# A nanobody against a carboxyltransferase domain-containing protein

A tryptophan, one residue from the end of the chain, is the most distinctive feature of this site on a carboxyltransferase domain-containing protein from Actinomycetes. Around it lie alanines, prolines, valines and leucines, with a few polar side chains among them. The binder is a nanobody of 126 residues. Every structure and effect on binding described here is a computed estimate, not a measurement.

Target sequence: MVPPRPLTALRVAPGPRADWFSPAAAHALTSTSWTVQPASDRTGVRLGGNALGRRIGDLPSEPTVIGAIQVPPDGQPIVLGPDAGVSGGYPVLAVVLDADVDALAQVRPGEQVRFRWA

Starting nanobody: QVQLVESGGGLVQPGGSLRLSCAASGSGFGYSTMGWYRQAPGKQRELVAHITSIGEAEYADSVKGRFTISRDNAKNTVYLQMNSLKPEDTAVYYCNEARFRIDYSRRRLKEIEDSWGQGTQVTVSS

Backbone model:
Amino acid sequence: MVPPRPLTALRVAPGPRADWFSPAAAHALTSTSWTVQPASDRTGVRLGGNALGRRIGDLPSEPTVIGAIQVPPDGQPIVLGPDAGVSGGYPVLAVVLDADVDALAQVRPGEQVRFRWA
Amino acid sequence: QVQLVESGGGLVQPGGSLRLSCAASGSGFGYSTMGWYRQAPGKQRELVAHITSIGEAEYADSVKGRFTISRDNAKNTVYLQMNSLKPEDTAVYYCNEARFRIDYSRRRLKEIEDSWGQGTQVTVSS
Repeated sequence: MVPPRPLTALRVAPGPRADWFSPAAAHALTSTSWTVQPASDRTGVRLGGNALGRRIGDLPSEPTVIGAIQVPPDGQPIVLGPDAGVSGGYPVLAVVLDADVDALAQVRPGEQVRFRWA
Repeated sequence: QVQLVESGGGLVQPGGSLRLSCAASGSGFGYSTMGWYRQAPGKQRELVAHITSIGEAEYADSVKGRFTISRDNAKNTVYLQMNSLKPEDTAVYYCNEARFRIDYSRRRLKEIEDSWGQGTQVTVSS
């Protein structure tokens, strides 16, 4: 059996709400191999893995950015795609660099994604 | 335009300690990776340490266990605590900021060219 291709780590920079997350959550983002979930589409790539902890509270709507990694209350990240709405209410821990965003468009459910801090 | 100003260099005996500071001024994306590089005469500039805005640090093998990088985001300042200094640590030390900017009109995160300080001399000699 041929092993899967090595994961290409996608580069990320801190997002506008990185302050809603602990250092442990930031470490977990880059140390987890995330599984692409079947509910992924052009609005976002949904990821499953070790749940990310986040601060609880009301967050005013913020402009969205393609490649933003939103963390809903269940801790399972969503990477925003080109069809994502223009504003969103989940805190954004990190944003995938523009040069790396196209790689996300090619992933399929069941495949693995990894991140690294740029 | 971001300006990076290093301070804290000087002359110190082997085994001694110094603490470098780098203050960033100017507007920009407030969550950047900051780092220290050094260049000795006749050598290429090399990474010493860098730290993300969320506190994750990496070090060159030659300084692990002796140097500690830290940052104070409220003051836009990064520090390098240098302990157990050796003559081979003699170099000009440069502060670096790896910069990113969200372009909200294009809804994309863009890389921008790094910013560099002018350097501070560290000399380790008897």

Numbering runs sequentially along each chain and follows no antibody scheme. Each step makes substitutions in the reference, the best design so far, and is compared with it.

## The CDR3 contacts and the flanking loops

Changing serine 53 to aspartate and phenylalanine 100 to isoleucine is predicted to reduce affinity greatly relative to the reference. In the starting design, Ser53 of CDR2 only grazes target Pro14, while Phe100 of CDR3 rests against target Ala13, Leu97 and Ala118. The variant has no reliable pose. A shorter, branched isoleucine may cover that nonpolar patch poorly, but the paired change cannot separate this from the added charge. Neither substitution is kept.

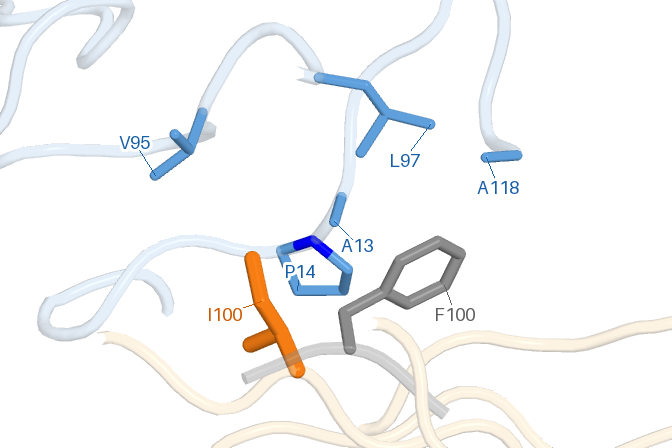
Phenylalanine 100 to isoleucine near target Ala13, Leu97 and Ala118, with the old side chain gray, the new one orange and target residues blue. Here and below, any dashes link polar atoms that lie close in one sampled model; the description keeps to bonds found in a majority of the models.

Following tyrosine 31 to histidine and leucine 109 to glycine, predicted binding is about the same. Tyr31 of CDR1 lies against target Pro14, whereas histidine only brushes Pro14 and Gly15. Glycine gives up the leucine's packing on target Val95 and Leu97 but retains the backbone hydrogen bond to target Asp98. Elsewhere, binder Thr33 gains contact with target Ala118, and binder Ile54 leaves target Ala26. The leucine side chain seems dispensable in this combination, and the reference stays.

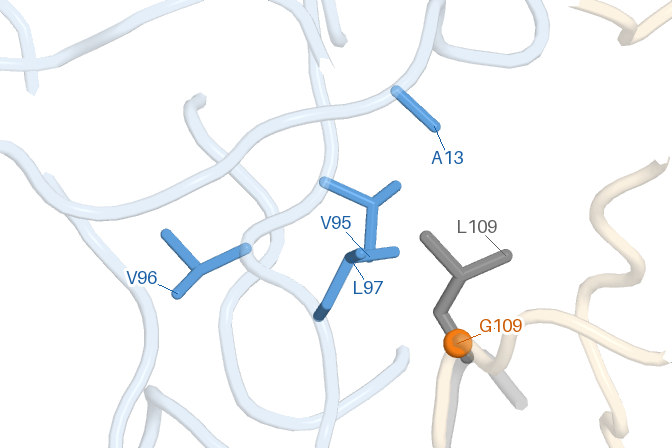
Leucine 109 to glycine beside target Ala13, Val95, Val96 and Leu97.

For arginine 108 to lysine with leucine 109 to glutamine, the computed comparison shows weaker binding. In the reference, Arg108 forms a salt bridge with target Asp98, and Leu109 covers the neighboring hydrophobic residues. No dependable pose emerges for the variant. Lysine preserves the charge, while glutamine brings an amide to a nonpolar surface, but either could be responsible. Both are dropped.

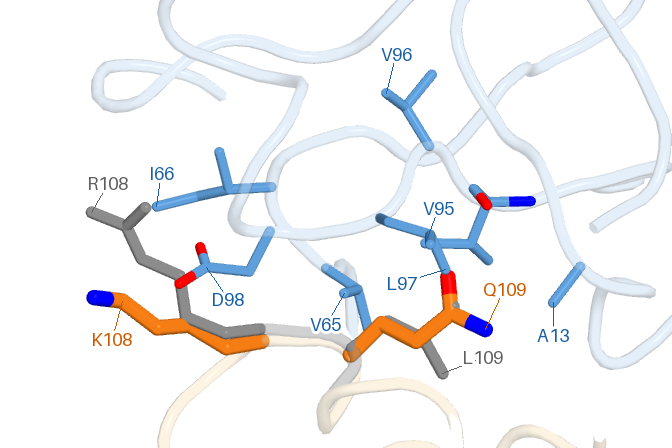
Arginine 108 to lysine and leucine 109 to glutamine, with target Val95, Leu97 and Asp98.

Substituting isoleucine 54 to phenylalanine and arginine 107 to isoleucine lowers predicted affinity sharply. Ile54 of CDR2 sits against target Ala18, Ala26 and Trp117, where a larger ring might be crowded. Arg107 hydrogen-bonds to target Thr64 and to the backbone of Ala84 and Gly85, and its own backbone pairs with target Ile66. An isoleucine side chain cannot donate hydrogen bonds. With two contacts disturbed and no trustworthy pose, the cause remains open, and the pair is discarded.

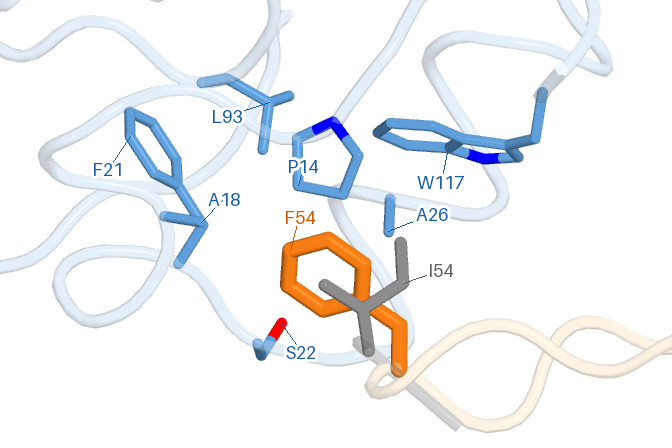
Isoleucine 54 to phenylalanine among target Ala18, Phe21, Ala26 and Trp117.

## The Arg107 to Leu109 segment of CDR3

In the model, binding after arginine 108 to histidine moves neither up nor down appreciably. Histidine still lies against target Asp98, but the salt bridge is gone. This suggests that the ion pair contributes little, as is common where water competes for both charges. The reference retains arginine.

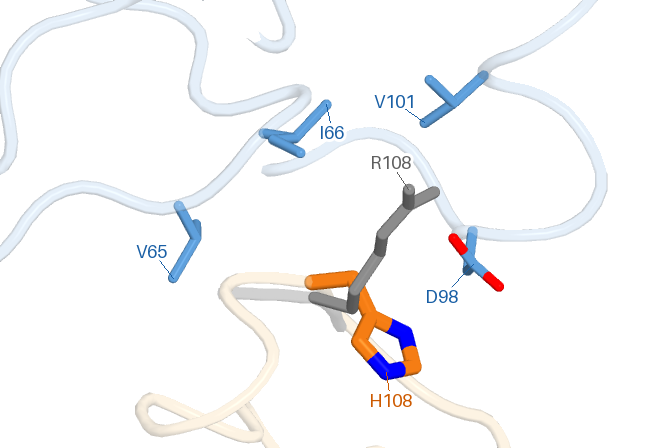
Arginine 108 to histidine near target Val65, Ile66, Asp98 and Val101.

Arginine 107 to lysine, compared with the reference, is predicted to reduce affinity. The variant cannot be placed with confidence, although its charge is unchanged. Arginine's flat guanidinium group can donate hydrogen bonds to several partners at once, here target Thr64 and the backbone of Ala84 and Gly85. Lysine's single amino group probably cannot span that arrangement. Arg107 stays.

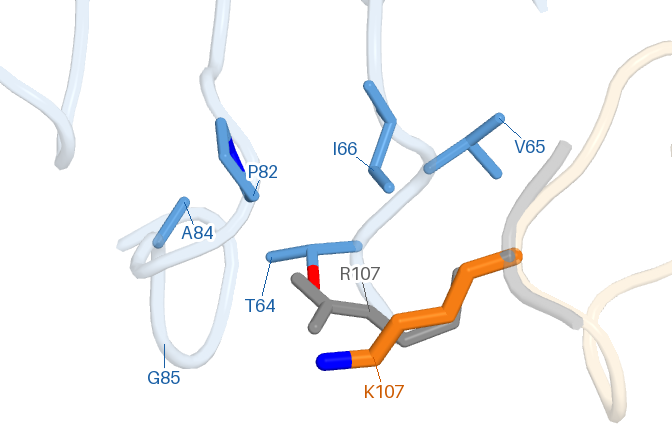
Arginine 107 to lysine with target Thr64, Ile66, Ala84 and Gly85.

After leucine 109 to aspartate, modelled binding is much weaker. No reliable pose replaces the leucine's packing on target Val95 and Leu97. Since glycine was tolerated in an earlier pair, lost packing alone is an unlikely explanation. More plausibly, a carboxylate is costly to bury on this hydrophobic surface, close to the like charge of target Asp98. Leucine is retained.

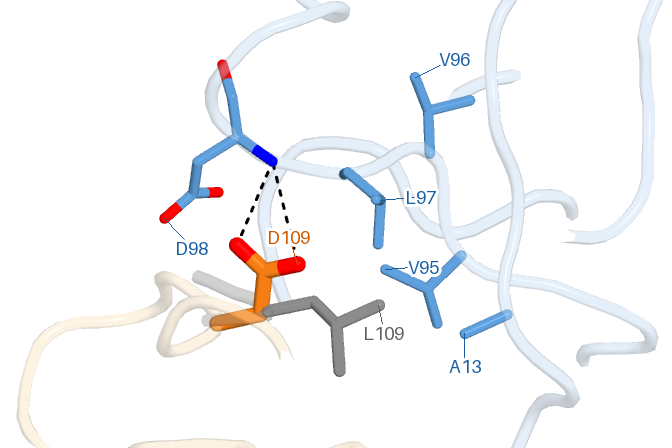
Leucine 109 to aspartate beside target Val95, Leu97 and Asp98.

## The rim around target Pro14, Leu97 and Ala118

The prediction for threonine 33 to asparagine is far weaker binding than the reference. Thr33 of CDR1 makes only glancing contact with target Ala118, yet the variant has no dependable pose. So light a contact does not explain the loss. The branched threonine may help shape the loop, and it is kept.

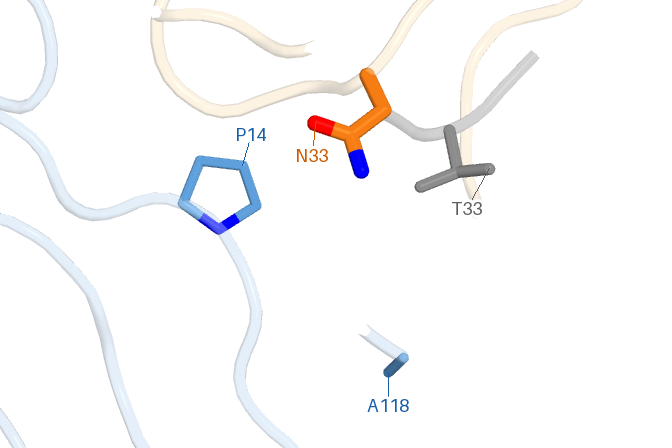
Threonine 33 to asparagine near target Pro14 and Ala118.

Changing serine 53 to phenylalanine raises predicted affinity. The serine grazes target Pro14, and the phenylalanine makes no persistent target contact, so the contacts do not account for the gain. This variant becomes the reference.

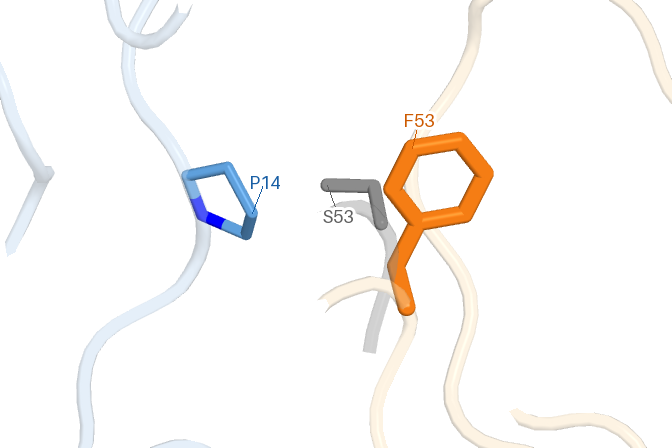
Serine 53 to phenylalanine near target Pro14.

According to the model, glutamate 111 to tryptophan moves binding downward. This CDR3 glutamate forms a salt bridge with target Arg11 in the starting design, but in the current reference it only brushes target Leu97. Tryptophan finds no lasting contact. It may add bulk with nothing to cover, though the contacts offer no clear cause. Glu111 remains.

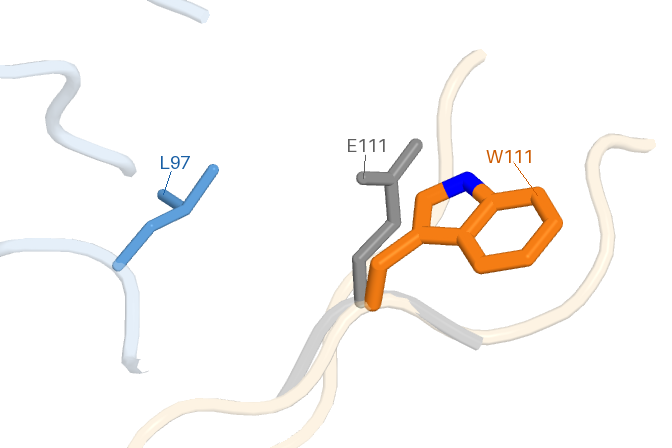
Glutamate 111 to tryptophan near target Leu97.

## CDR1 and CDR2 around target Trp117

Tyrosine 31 to tryptophan with alanine 98 to arginine is predicted to enhance affinity over the reference. Tyr31 only skims target Pro14, whereas Trp31 packs against target Pro14, Ala18, Ala26, Leu93 and Trp117. The broad indole ring suits this nonpolar pocket. Binder position 98, in CDR3, goes from no lasting contact to a light touch on target Ala118, and binder Phe53 now meets target Ala26. The contacts point toward the tryptophan, but neither substitution is tested alone. Both are carried forward.

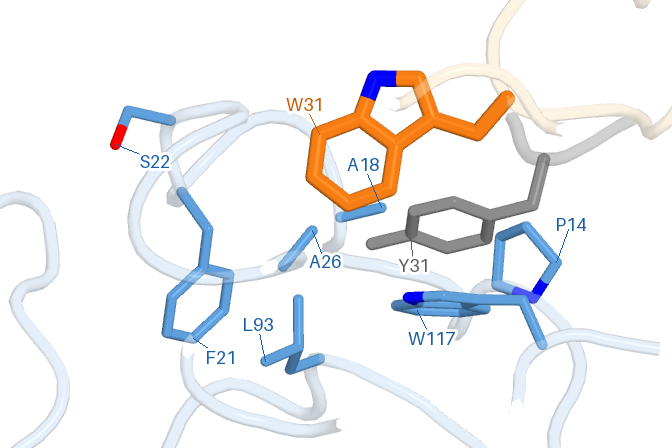
Tyrosine 31 to tryptophan among target Pro14, Ala18, Ala26, Leu93 and Trp117, with the old binder laid onto the new pose.

Following phenylalanine 53 to serine, predicted binding is reduced. In this reference, Phe53 rests on target Ala26 and Trp117, and serine holds neither contact. Binder Glu111 regains its salt bridge with target Arg11, apparently without making up the difference. Phenylalanine again outperforms serine, and it stays.

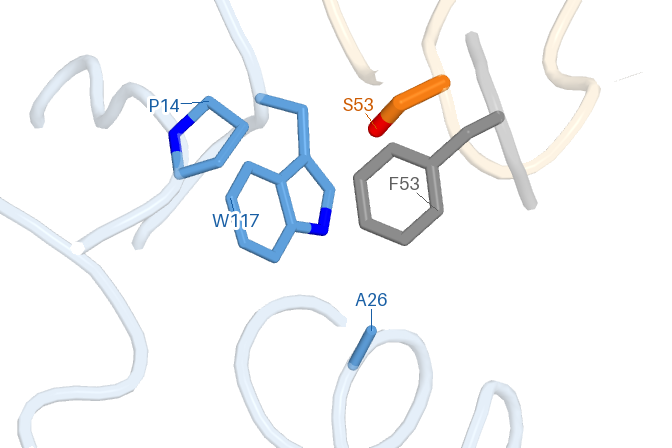
Phenylalanine 53 to serine with target Pro14, Ala26 and Trp117.

Phenylalanine 53 to aspartate gives computed binding about equal to the reference. Aspartate loses the ring's packing and merely grazes target Pro14, but its neighbors rearrange. Binder Trp31 trades target Ala18 for Gly15 and Pro16, binder His50 hydrogen-bonds to the backbone of target Trp117, and binder Ile54 leaves target Ala26 and His27. The new contacts may offset the losses, so position 53 need not be hydrophobic. The result also casts suspicion on Ile100 in the opening step, although the background differs. The reference keeps Phe53.

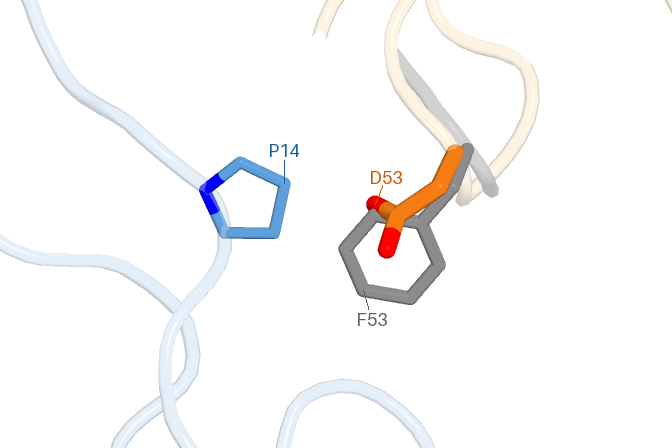
Phenylalanine 53 to aspartate near target Pro14, with the old binder laid onto the new pose.

Substituting isoleucine 54 to threonine raises the predicted affinity. Both side chains touch target Ala26, His27 and Trp117, while binder Phe53 shifts from target Trp117 to Pro23. Threonine keeps the branched shape but is smaller and more polar, which may suit a position beside a histidine. The similar contacts leave that explanation tentative. Thr54 joins the reference.

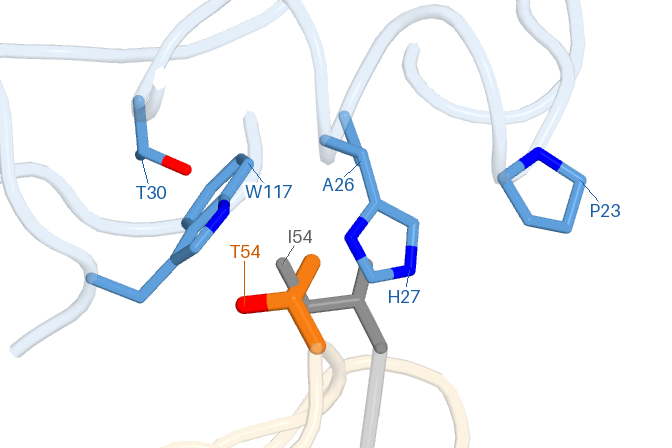
Isoleucine 54 to threonine with target Pro23, Ala26, His27, Thr30 and Trp117.

In the model, binding after serine 32 to arginine moves downward. Neither side chain at this CDR1 position holds a target contact, but binder Phe53 slips from target Pro23 back to Trp117. Any effect is probably indirect, perhaps through the loop bearing Trp31. Serine is kept.

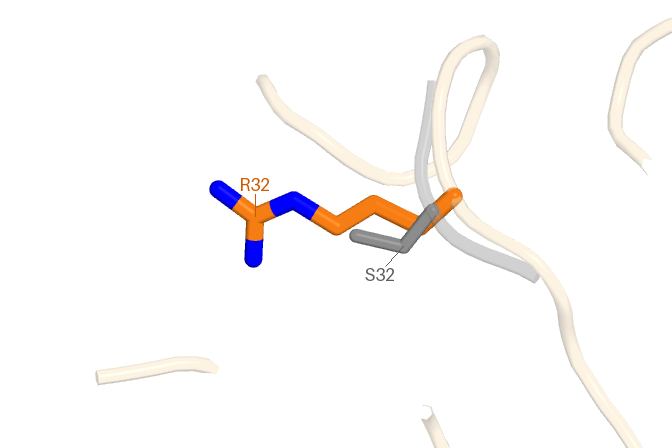
Serine 32 to arginine, with no target residue close enough to be drawn.

## What the target wants from a binder

The best design carries tyrosine 31 to tryptophan, serine 53 to phenylalanine, isoleucine 54 to threonine and alanine 98 to arginine. It is predicted to bind far better than the starting nanobody, with a confidently modelled interface.

Final nanobody: QVQLVESGGGLVQPGGSLRLSCAASGSGFGWSTMGWYRQAPGKQRELVAHITFTGEAEYADSVKGRFTISRDNAKNTVYLQMNSLKPEDTAVYYCNERRFRIDYSRRRLKEIEDSWGQGTQVTVSS

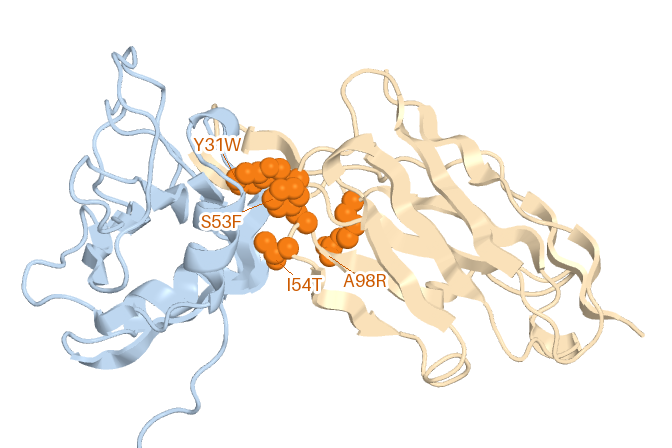
The whole final complex, with the target pale blue, the binder pale orange and side chains that differ from the start as orange spheres.

Around target Trp117, the predictions favor tryptophan at binder position 31, introduced together with Arg98, and the compact threonine at 54, with Thr52 also resting on the target's ring. At position 53, phenylalanine and aspartate fare similarly, and serine fares worse. Binder Thr33, which hydrogen-bonds to the backbone of target Ala118 in the final design, is preferred over asparagine.

Along CDR3, the predictions favor arginine at 107 for its hydrogen-bond network, where even lysine falls short. Phe100 and Leu109 cover the nonpolar surface around target Leu97. Binder Ile102 lies on target Pro16 and Val65, and binder Tyr104 on target Pro63, though neither is varied here. Position 108 accepts histidine without a salt bridge.

The predictions argue against a negative charge at binder position 109, and against a bulky arginine at 32 or tryptophan at 111, where neither gains a lasting contact with the target.